Interface changes in a minibinder designed against HypA

A lone tryptophan, the only one in its chain, marked the binding site on the hydrogenase maturation factor HypA from a Chloroflexota bacterium. A 71-residue minibinder against this site was put through successive trials, each applying script-chosen changes to the current lead and comparing the result with it. All structures and effects described here came from computational prediction, judged at the binding interface, and none was measured.

Target sequence: MHELGIAQEMLKVALEYATKNNASHITQFSVAMSAAADESEESLKFHFEHVTRGTIAEGARVDITRVPVPVKCLECGNDFEWTPELIACPKCASPRIRALPQDEFKLTSIEVE

Starting binder sequence: QIPLELPPGARLVPEVGAVSVVRDPDAPPGRFRIEPDVRYRLNVNGSPEAYQDFMALRIRRLALRHRALRQ

Predicted complex (target, then binder):
């Protein structure tokens, strides 16, 4: 249930800031998620639909952006952006890569009215 | 298809950034954007090395799974 928990936490934050700014409705969430995150976009959208029922965010659109993982090749030192189609460094073909720090999820913005 | 389980001691940790309210000049009147900038970072036993080791395995598993699914 980590997926349900993250949508609930993002909604809690969104409601707090929307209310502080006297918004009547939340019409959209913009979420960034790591290309390495286990959550599917479809599953995350489903969880948002569930947790927003009965709130001012009900019916809000959810835009999800997959963010490549910043990595460094341990063989040749090449820095590149990793996505799942890459099994090795594109410069030297080594599979030895190190992930740099990255957000697993980010609530980038909400649109309100 | 099958979600990879987080290792024992792994957890998502929220980090709060600077929150801003931004008016989009292209948006209709009365509509605006709030940028909470709340980030959730994966913490693995509080250790950068454990994070790097986990991510190396995770990335490899995902890449191999991706290639297998495209057959």
């Amino acid at each position: 249930m980590h997926e349900l928990g993250i949508a609930q936490e993002m909604l809690k934050v969104a409601l707090e800031y929307a209310t502080k700014n006297n918004a009547s409705h939340i019409t959209q969430f913009s979420v960034a998620m790591s290309a390495a995150a286990d959550e599917s976009e479809e599953s995350l959208k489903f969880h948002f639909e569930h947790v927003t029922r009965g709130t001012i965010a009900e019916g809000a659109r959810v835009d999800i952006t997959r963010v490549p993982v910043p990595v460094k090749c341990l063989e040749c030192g090449n820095d590149f952006e990793w996505t799942p189609e890459l099994i090795a460094c594109p410069k030297c073909a080594s599979p030895r890569i190190r992930a740099l720090p990255q957000d697993e999820f980010k609530l980038t913005s909400i649109e309100v009215e | 298809q099958i979600p990879l389980e987080l290792p024992p001691g792994a957890r998502l940790v929220p980090e709060v950034g600077a929150v801003s309210v931004v008016r989009d000049p292209d948006a209709p009147p009365g509509r605006f954007r709030i940028e909470p900038d709340v980030r959730y970072r994966l913490n693995v036993n509080g250790s950068p090395e454990a994070y790097q080791d986990f991510m190396a395995l995770r990335i490899r598993r995902l890449a191999l799974r991706h290639r297998a699914l495209r057959q």

The starting binder met the target in two main ways. Its segment from F32 to Y40 ran along the target's last strand, making backbone hydrogen bonds with E104, F105, L107, I110 and V112, while its side chains reached target helix residues I6, M10, V13, Y17 and N21. The binder's own helix covered a second surface, with I59 and L62 resting on the target's tryptophan, W82.

The first trial made the change I59M. Basically, it pushed predicted binding nowhere. In the binder helix, isoleucine and methionine both lay against target W82, suggesting that either hydrophobic side chain could cover the ring. Elsewhere, binder M55 gained contact with target V69 and binder R67 lost contact with target I87. The starting design remained the current lead.

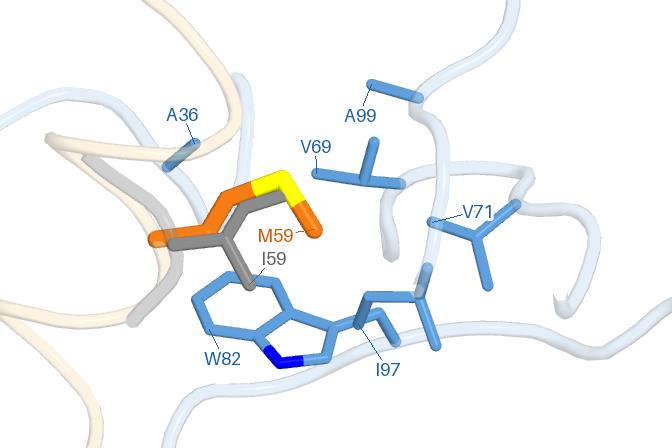
Binder change I59M, with the old side chain in gray, the new one in orange, and target residues including V69, W82 and I97 in blue. Throughout, dashed lines are the polar contacts of just the one model drawn; only those that persist from model to model count as bonds in the text.

The second trial combined L4N+F32T, and the bottom line was essentially unaffected binding in the prediction. Binder loop position 4 only grazed target D38 as either leucine or asparagine. At strand position 32, threonine gave up the phenylalanine's packing against target N21 and V112 but kept the backbone hydrogen bond to V112. Threonine's preference for strands may have offset the lost packing, although it was not tested alone. Neither change was kept.

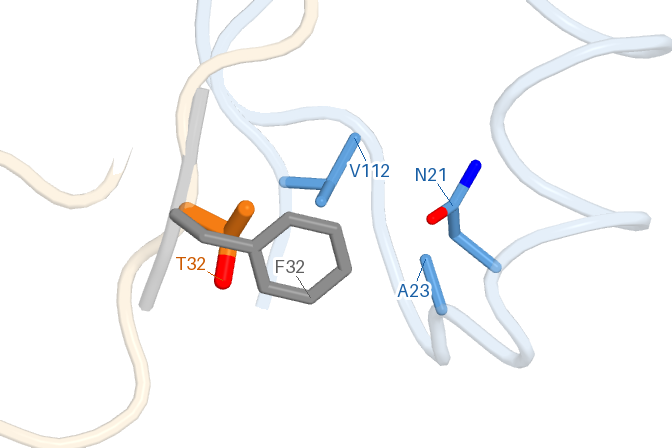
Binder change F32T beside target N21, A23 and V112.

In the third trial, the Y40H variant was predicted to be about as able to bind the target as the current lead. Like tyrosine, histidine at this strand position touched target I6, M10 and F105 and paired through its backbone with E104 and F105, and it also reached E9. The smaller ring apparently served the same purpose. Among other shifts, a salt bridge formed between binder R65 and target D38, while that between binder R33 and target E111 disappeared. Tyrosine was retained.

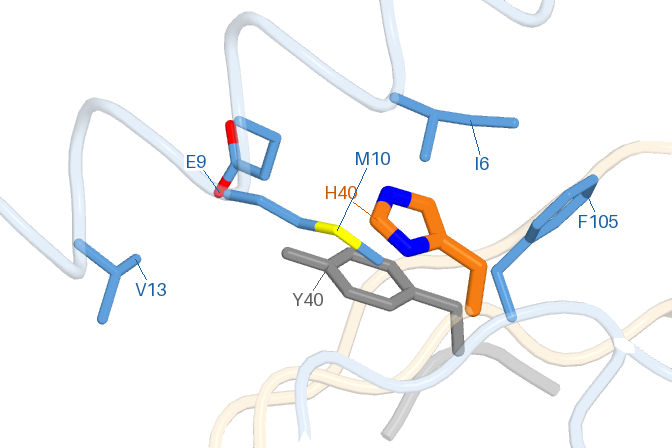
Binder change Y40H among target I6, E9, M10 and F105.

The fourth trial introduced P14K, which basically pushed predicted binding upward. Proline, in the binder's first strand, had made no lasting contact with the target. Lysine formed a salt bridge with E9 on the target helix, and binder Y40 gained a hydrogen bond to the same glutamate. The benefit probably came from giving this acidic side chain complementary partners, though removing a proline from a strand may also have helped. The P14K design became the current lead.

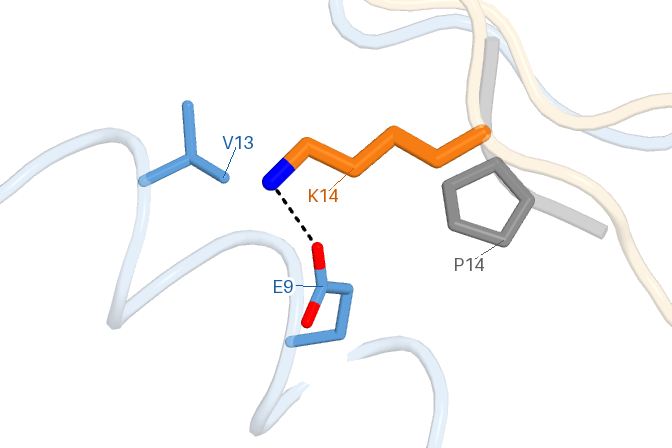
Binder change P14K with target E9 and V13.

The fifth trial applied I59M to this new lead. The bottom line was no appreciable difference in computed binding. Methionine kept the isoleucine's contact with target W82 and extended to I97, and binder M55 again picked up target V69. The longer reach brought no evident benefit, perhaps because a flexible side chain costs more to hold in place, and the change was dropped.

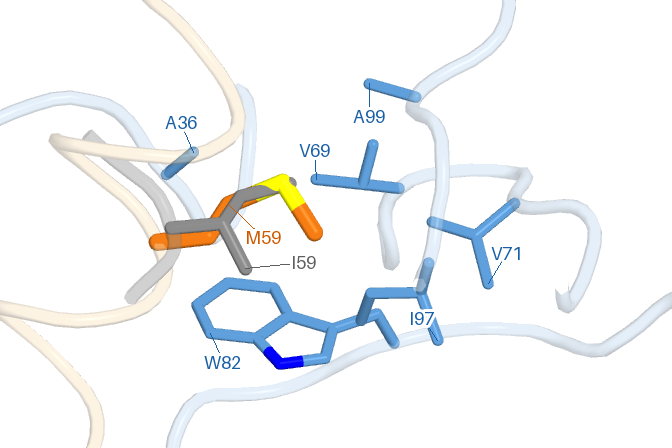
Binder change I59M near target V69, W82, I97 and A99.

In the sixth trial, R65Y was expected to leave the binder just as able to bind the target. The arginine, on the binder helix, had formed a salt bridge with target D38 in the current lead, whereas tyrosine found no stable partner. Binder R58 took up a salt bridge with D38 instead, which may have compensated. The current lead stood.

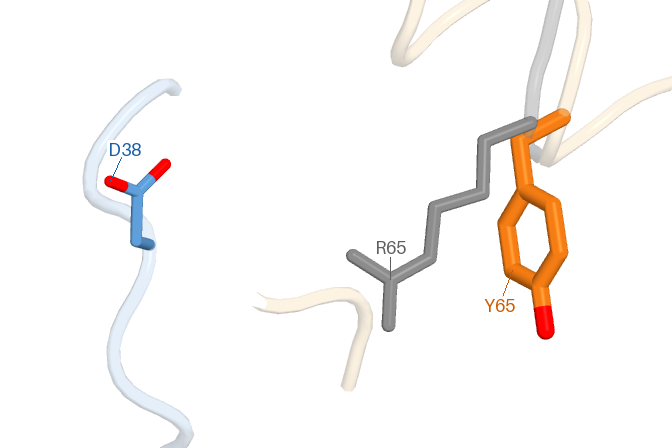
Binder change R65Y and target D38.

The seventh trial paired G30M+P36L. Basically, the pair moved modelled binding upward. Binder loop position 30 made only glancing contact with target V112 and E113, before and after. At loop position 36, proline had rested against target Y17 and L107; leucine kept both, added S109 and I110, and formed a backbone hydrogen bond with T108. Binder V38 also gained target V13, while binder R33 lost its salt bridge to E111 and binder I34 its contact with V112.

Proline has no backbone amide hydrogen to donate, so replacing it plausibly extended the pairing with the target strand. The contacts thus pointed to position 36, but neither change was tested alone. Both were carried forward with P14K in the current lead.

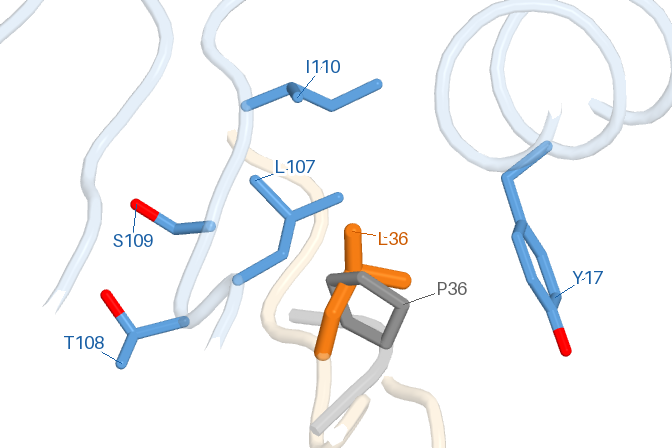
Binder change P36L with target Y17 and the strand from L107 to I110.

The eighth trial tested F32N, and the bottom line was poorer predicted binding. Asparagine preserved the backbone hydrogen bond to target V112 but lost the ring's packing against N21 and V112. Nearby, binder I34 lost target Y17 and gained V112. Loss of the ring was an incomplete explanation, since threonine had been tolerated here alongside L4N in an earlier design. Asparagine's weaker strand preference, or the lost contact with target Y17, may have made the difference. Phenylalanine stayed.

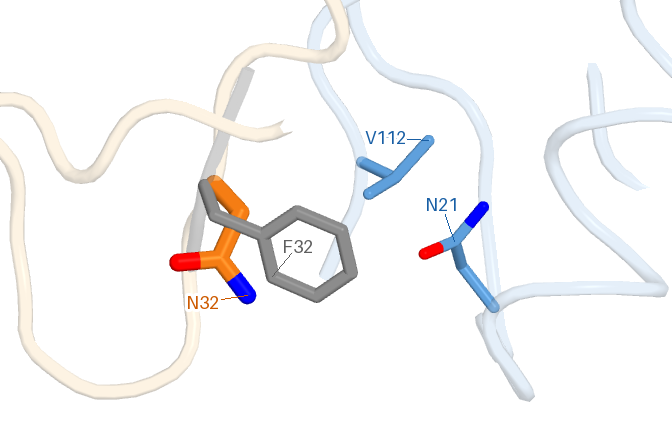
Binder change F32N next to target N21 and V112.

In the ninth trial, the V38F+Q52Y variant was predicted to be less able to bind the target. At binder strand position 38, phenylalanine kept the valine's contact with target V13 and its backbone bond to L107, and added packing against E9, M10 and L107. Helix position 52 touched target R98 with either side chain. However, binder Y40 stopped packing against target E9, and binder R39 came close to the like-charged target K106. The bulky ring may have crowded its neighbors, but its effect could not be separated from that of Q52Y. Both were discarded.

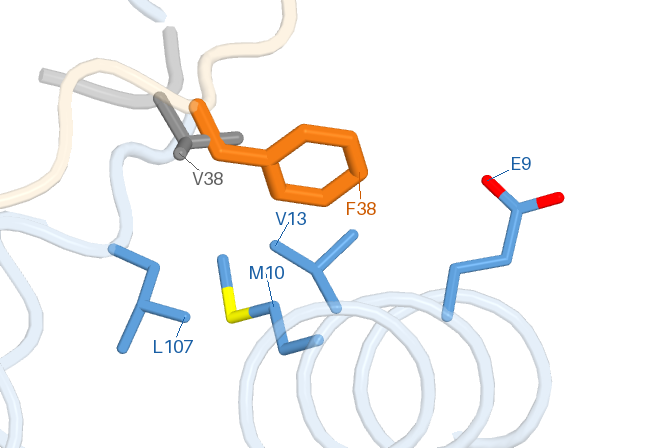
Binder change V38F among target E9, M10, V13 and L107.

The tenth trial made the change Y40I, which basically left computed binding where it was. Isoleucine lost the tyrosine's contacts with target I6, E9 and M10, including the hydrogen bond to E9, but still touched F105 and kept the backbone bonds to E104 and F105. Binder K14 and V16 gained packing against target E9 and V13, respectively, and may have compensated. Together with Y40H, this suggested that strand pairing mattered more here than the particular side chain. The change was not adopted.

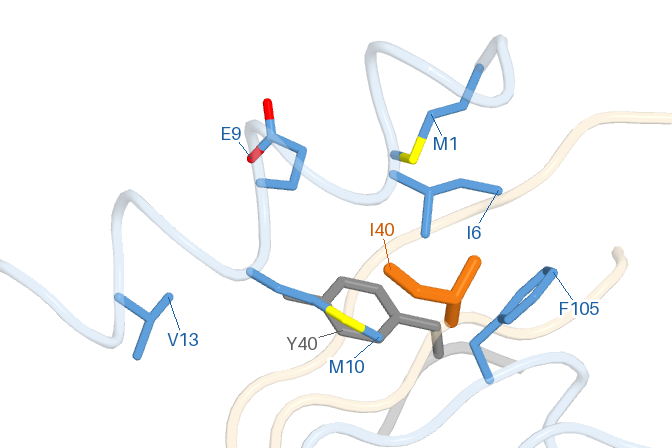
Binder change Y40I with target I6, E9, M10, V13 and F105.

The eleventh trial introduced L36Y. The bottom line was weaker modelled binding. Tyrosine retained all the leucine's contacts, including the backbone bond to target T108, and added packing against V13 and T108. At the same time, binder V38 lost target V13 and binder I34 lost target N21. The larger ring seemed to gain its contacts at the expense of its neighbors, and leucine remained in the current lead.

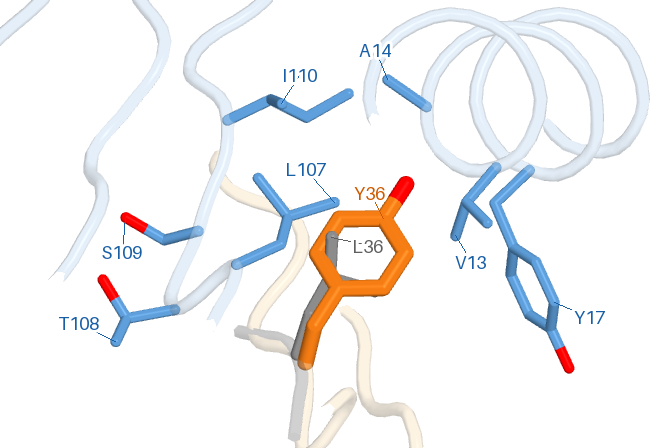
Binder change L36Y with target V13, Y17 and L107 to I110.

In the twelfth trial, F32Y+Y40F was expected to leave the binder less able to bind the target. Both strand positions kept their packing and backbone pairing. The hydroxyl added at binder position 32 came with a hydrogen bond to the backbone of target N21, while removing the one at position 40 eliminated the bond to target E9. Since Y40I had lost that same bond without penalty, the contacts did not clearly explain the decline. Neither change was kept.

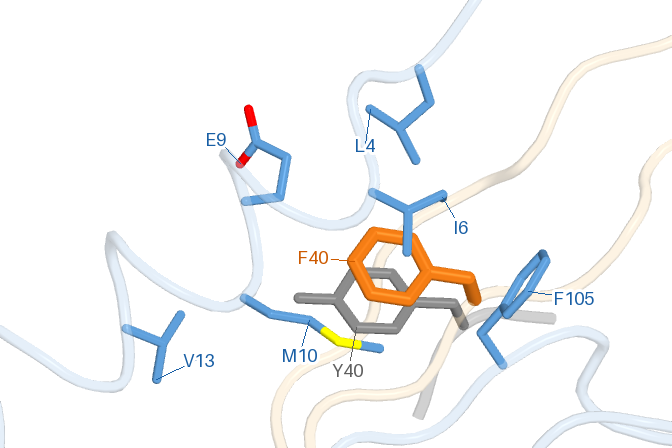
Binder change Y40F near target I6, E9, M10 and F105.

The thirteenth trial tested H66K. Basically, it moved predicted binding in neither direction. Near the end of the binder helix, lysine lay against target loop residues P84 and E85, as histidine had, and added a salt bridge to E85. Charge pairs exposed to water often contribute little, which may have been the case here. Histidine was retained.

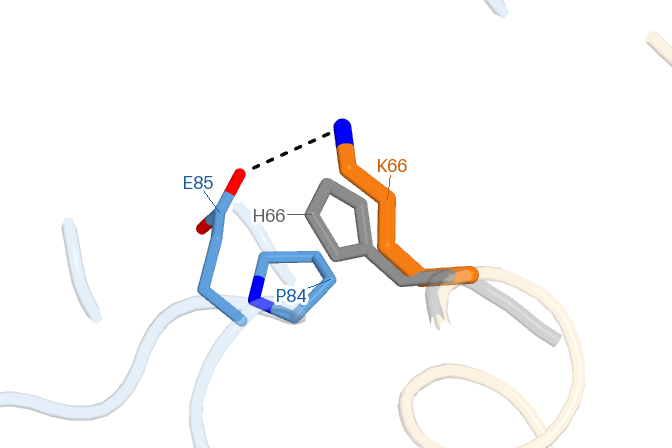
Binder change H66K beside target P84 and E85.

The fourteenth trial returned to I59M, and the bottom line was again unaffected binding in the model. Methionine touched target I97 as well as W82, with no other contacts gained or lost. Isoleucine and methionine had now appeared interchangeable in three backgrounds, and the current lead was left as it was.

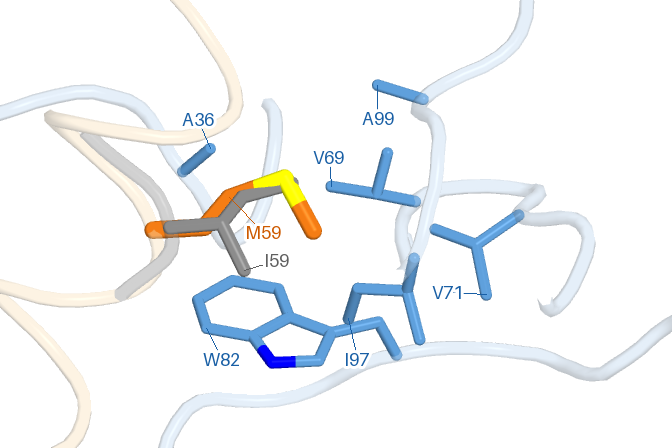
Binder change I59M with target V71, W82 and I97.

In the fifteenth trial, the L4R+D37F variant was predicted to bind the target less well. Arginine at binder loop position 4 merely brushed target D38, where leucine had no consistent contact. At loop position 37, phenylalanine gave up the aspartate's salt bridge with target K106, gaining packing against T108 and backbone bonds with L107 and T108. Binder R33 and R39 also gained salt bridges, to target E111 and D103. The lost pairing with K106 may have outweighed these gains, although L4R could have contributed. The pair was set aside.

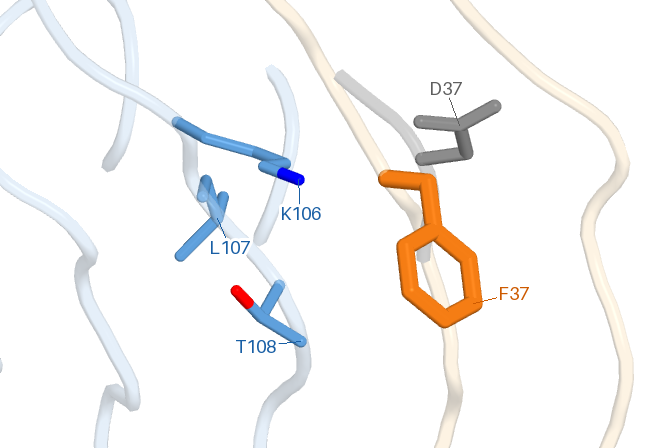
Binder change D37F alongside target K106, L107 and T108.

The sixteenth trial combined R39H+M55F, and the bottom line was poorer computed binding. Histidine at binder strand position 39 kept the arginine's contacts with target D103 and K106 and added a hydrogen bond to D103. In the binder helix, methionine had touched target A99, and phenylalanine also reached V69, V71 and I97. Binder Y51 shifted from target P101 to A99, binder A63 lost target I87, and binder V38 lost target V13. The ring may have altered how the helix sat, or the loss of positive charge near target D103 may have been costly. Neither change was carried forward.

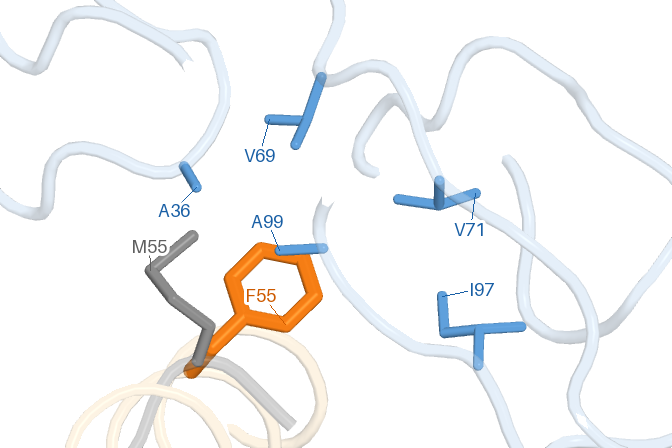
Binder change M55F among target V69, V71, I97 and A99.

The best design overall carried P14K+G30M+P36L. Its interface was modelled with confidence, and its predicted binding was far better than that of the starting design.

Final binder sequence: QIPLELPPGARLVKEVGAVSVVRDPDAPPMRFRIELDVRYRLNVNGSPEAYQDFMALRIRRLALRHRALRQ

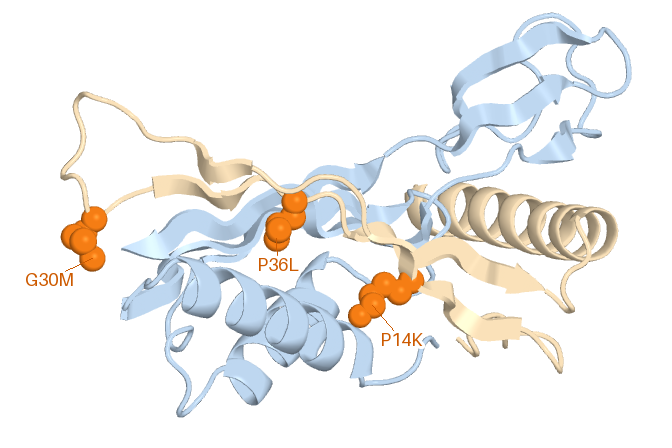
The whole final complex, with the target in pale blue, the binder in pale orange, and the side chains changed by P14K+G30M+P36L as orange spheres.

Overall, the predictions favored a binder that paired its backbone with the target strand from E104 to V112, through binder positions 32, 34, 36, 38 and 40. They favored lysine at binder position 14, opposite target E9, and leucine at 36, adopted together with methionine at 30. The best design also kept phenylalanine at 32, compact hydrophobic side chains at 34 and 38, and an acidic residue at 37 facing target K106, while position 40 accepted tyrosine, histidine or isoleucine. On the binder helix, nonaromatic hydrophobic residues at 55, 59 and 62 covered target A99 and W82, and the substitutions at 59, 65 and 66 made little difference.

The predictions disfavored asparagine at binder position 32 and tyrosine at 36. They also disfavored F32Y+Y40F and the pairs that placed phenylalanine at 37, 38 or 55, although no single change in those pairs could be blamed. Added contacts were by themselves a poor guide to predicted binding, particularly when a large ring gained them while neighboring residues lost theirs.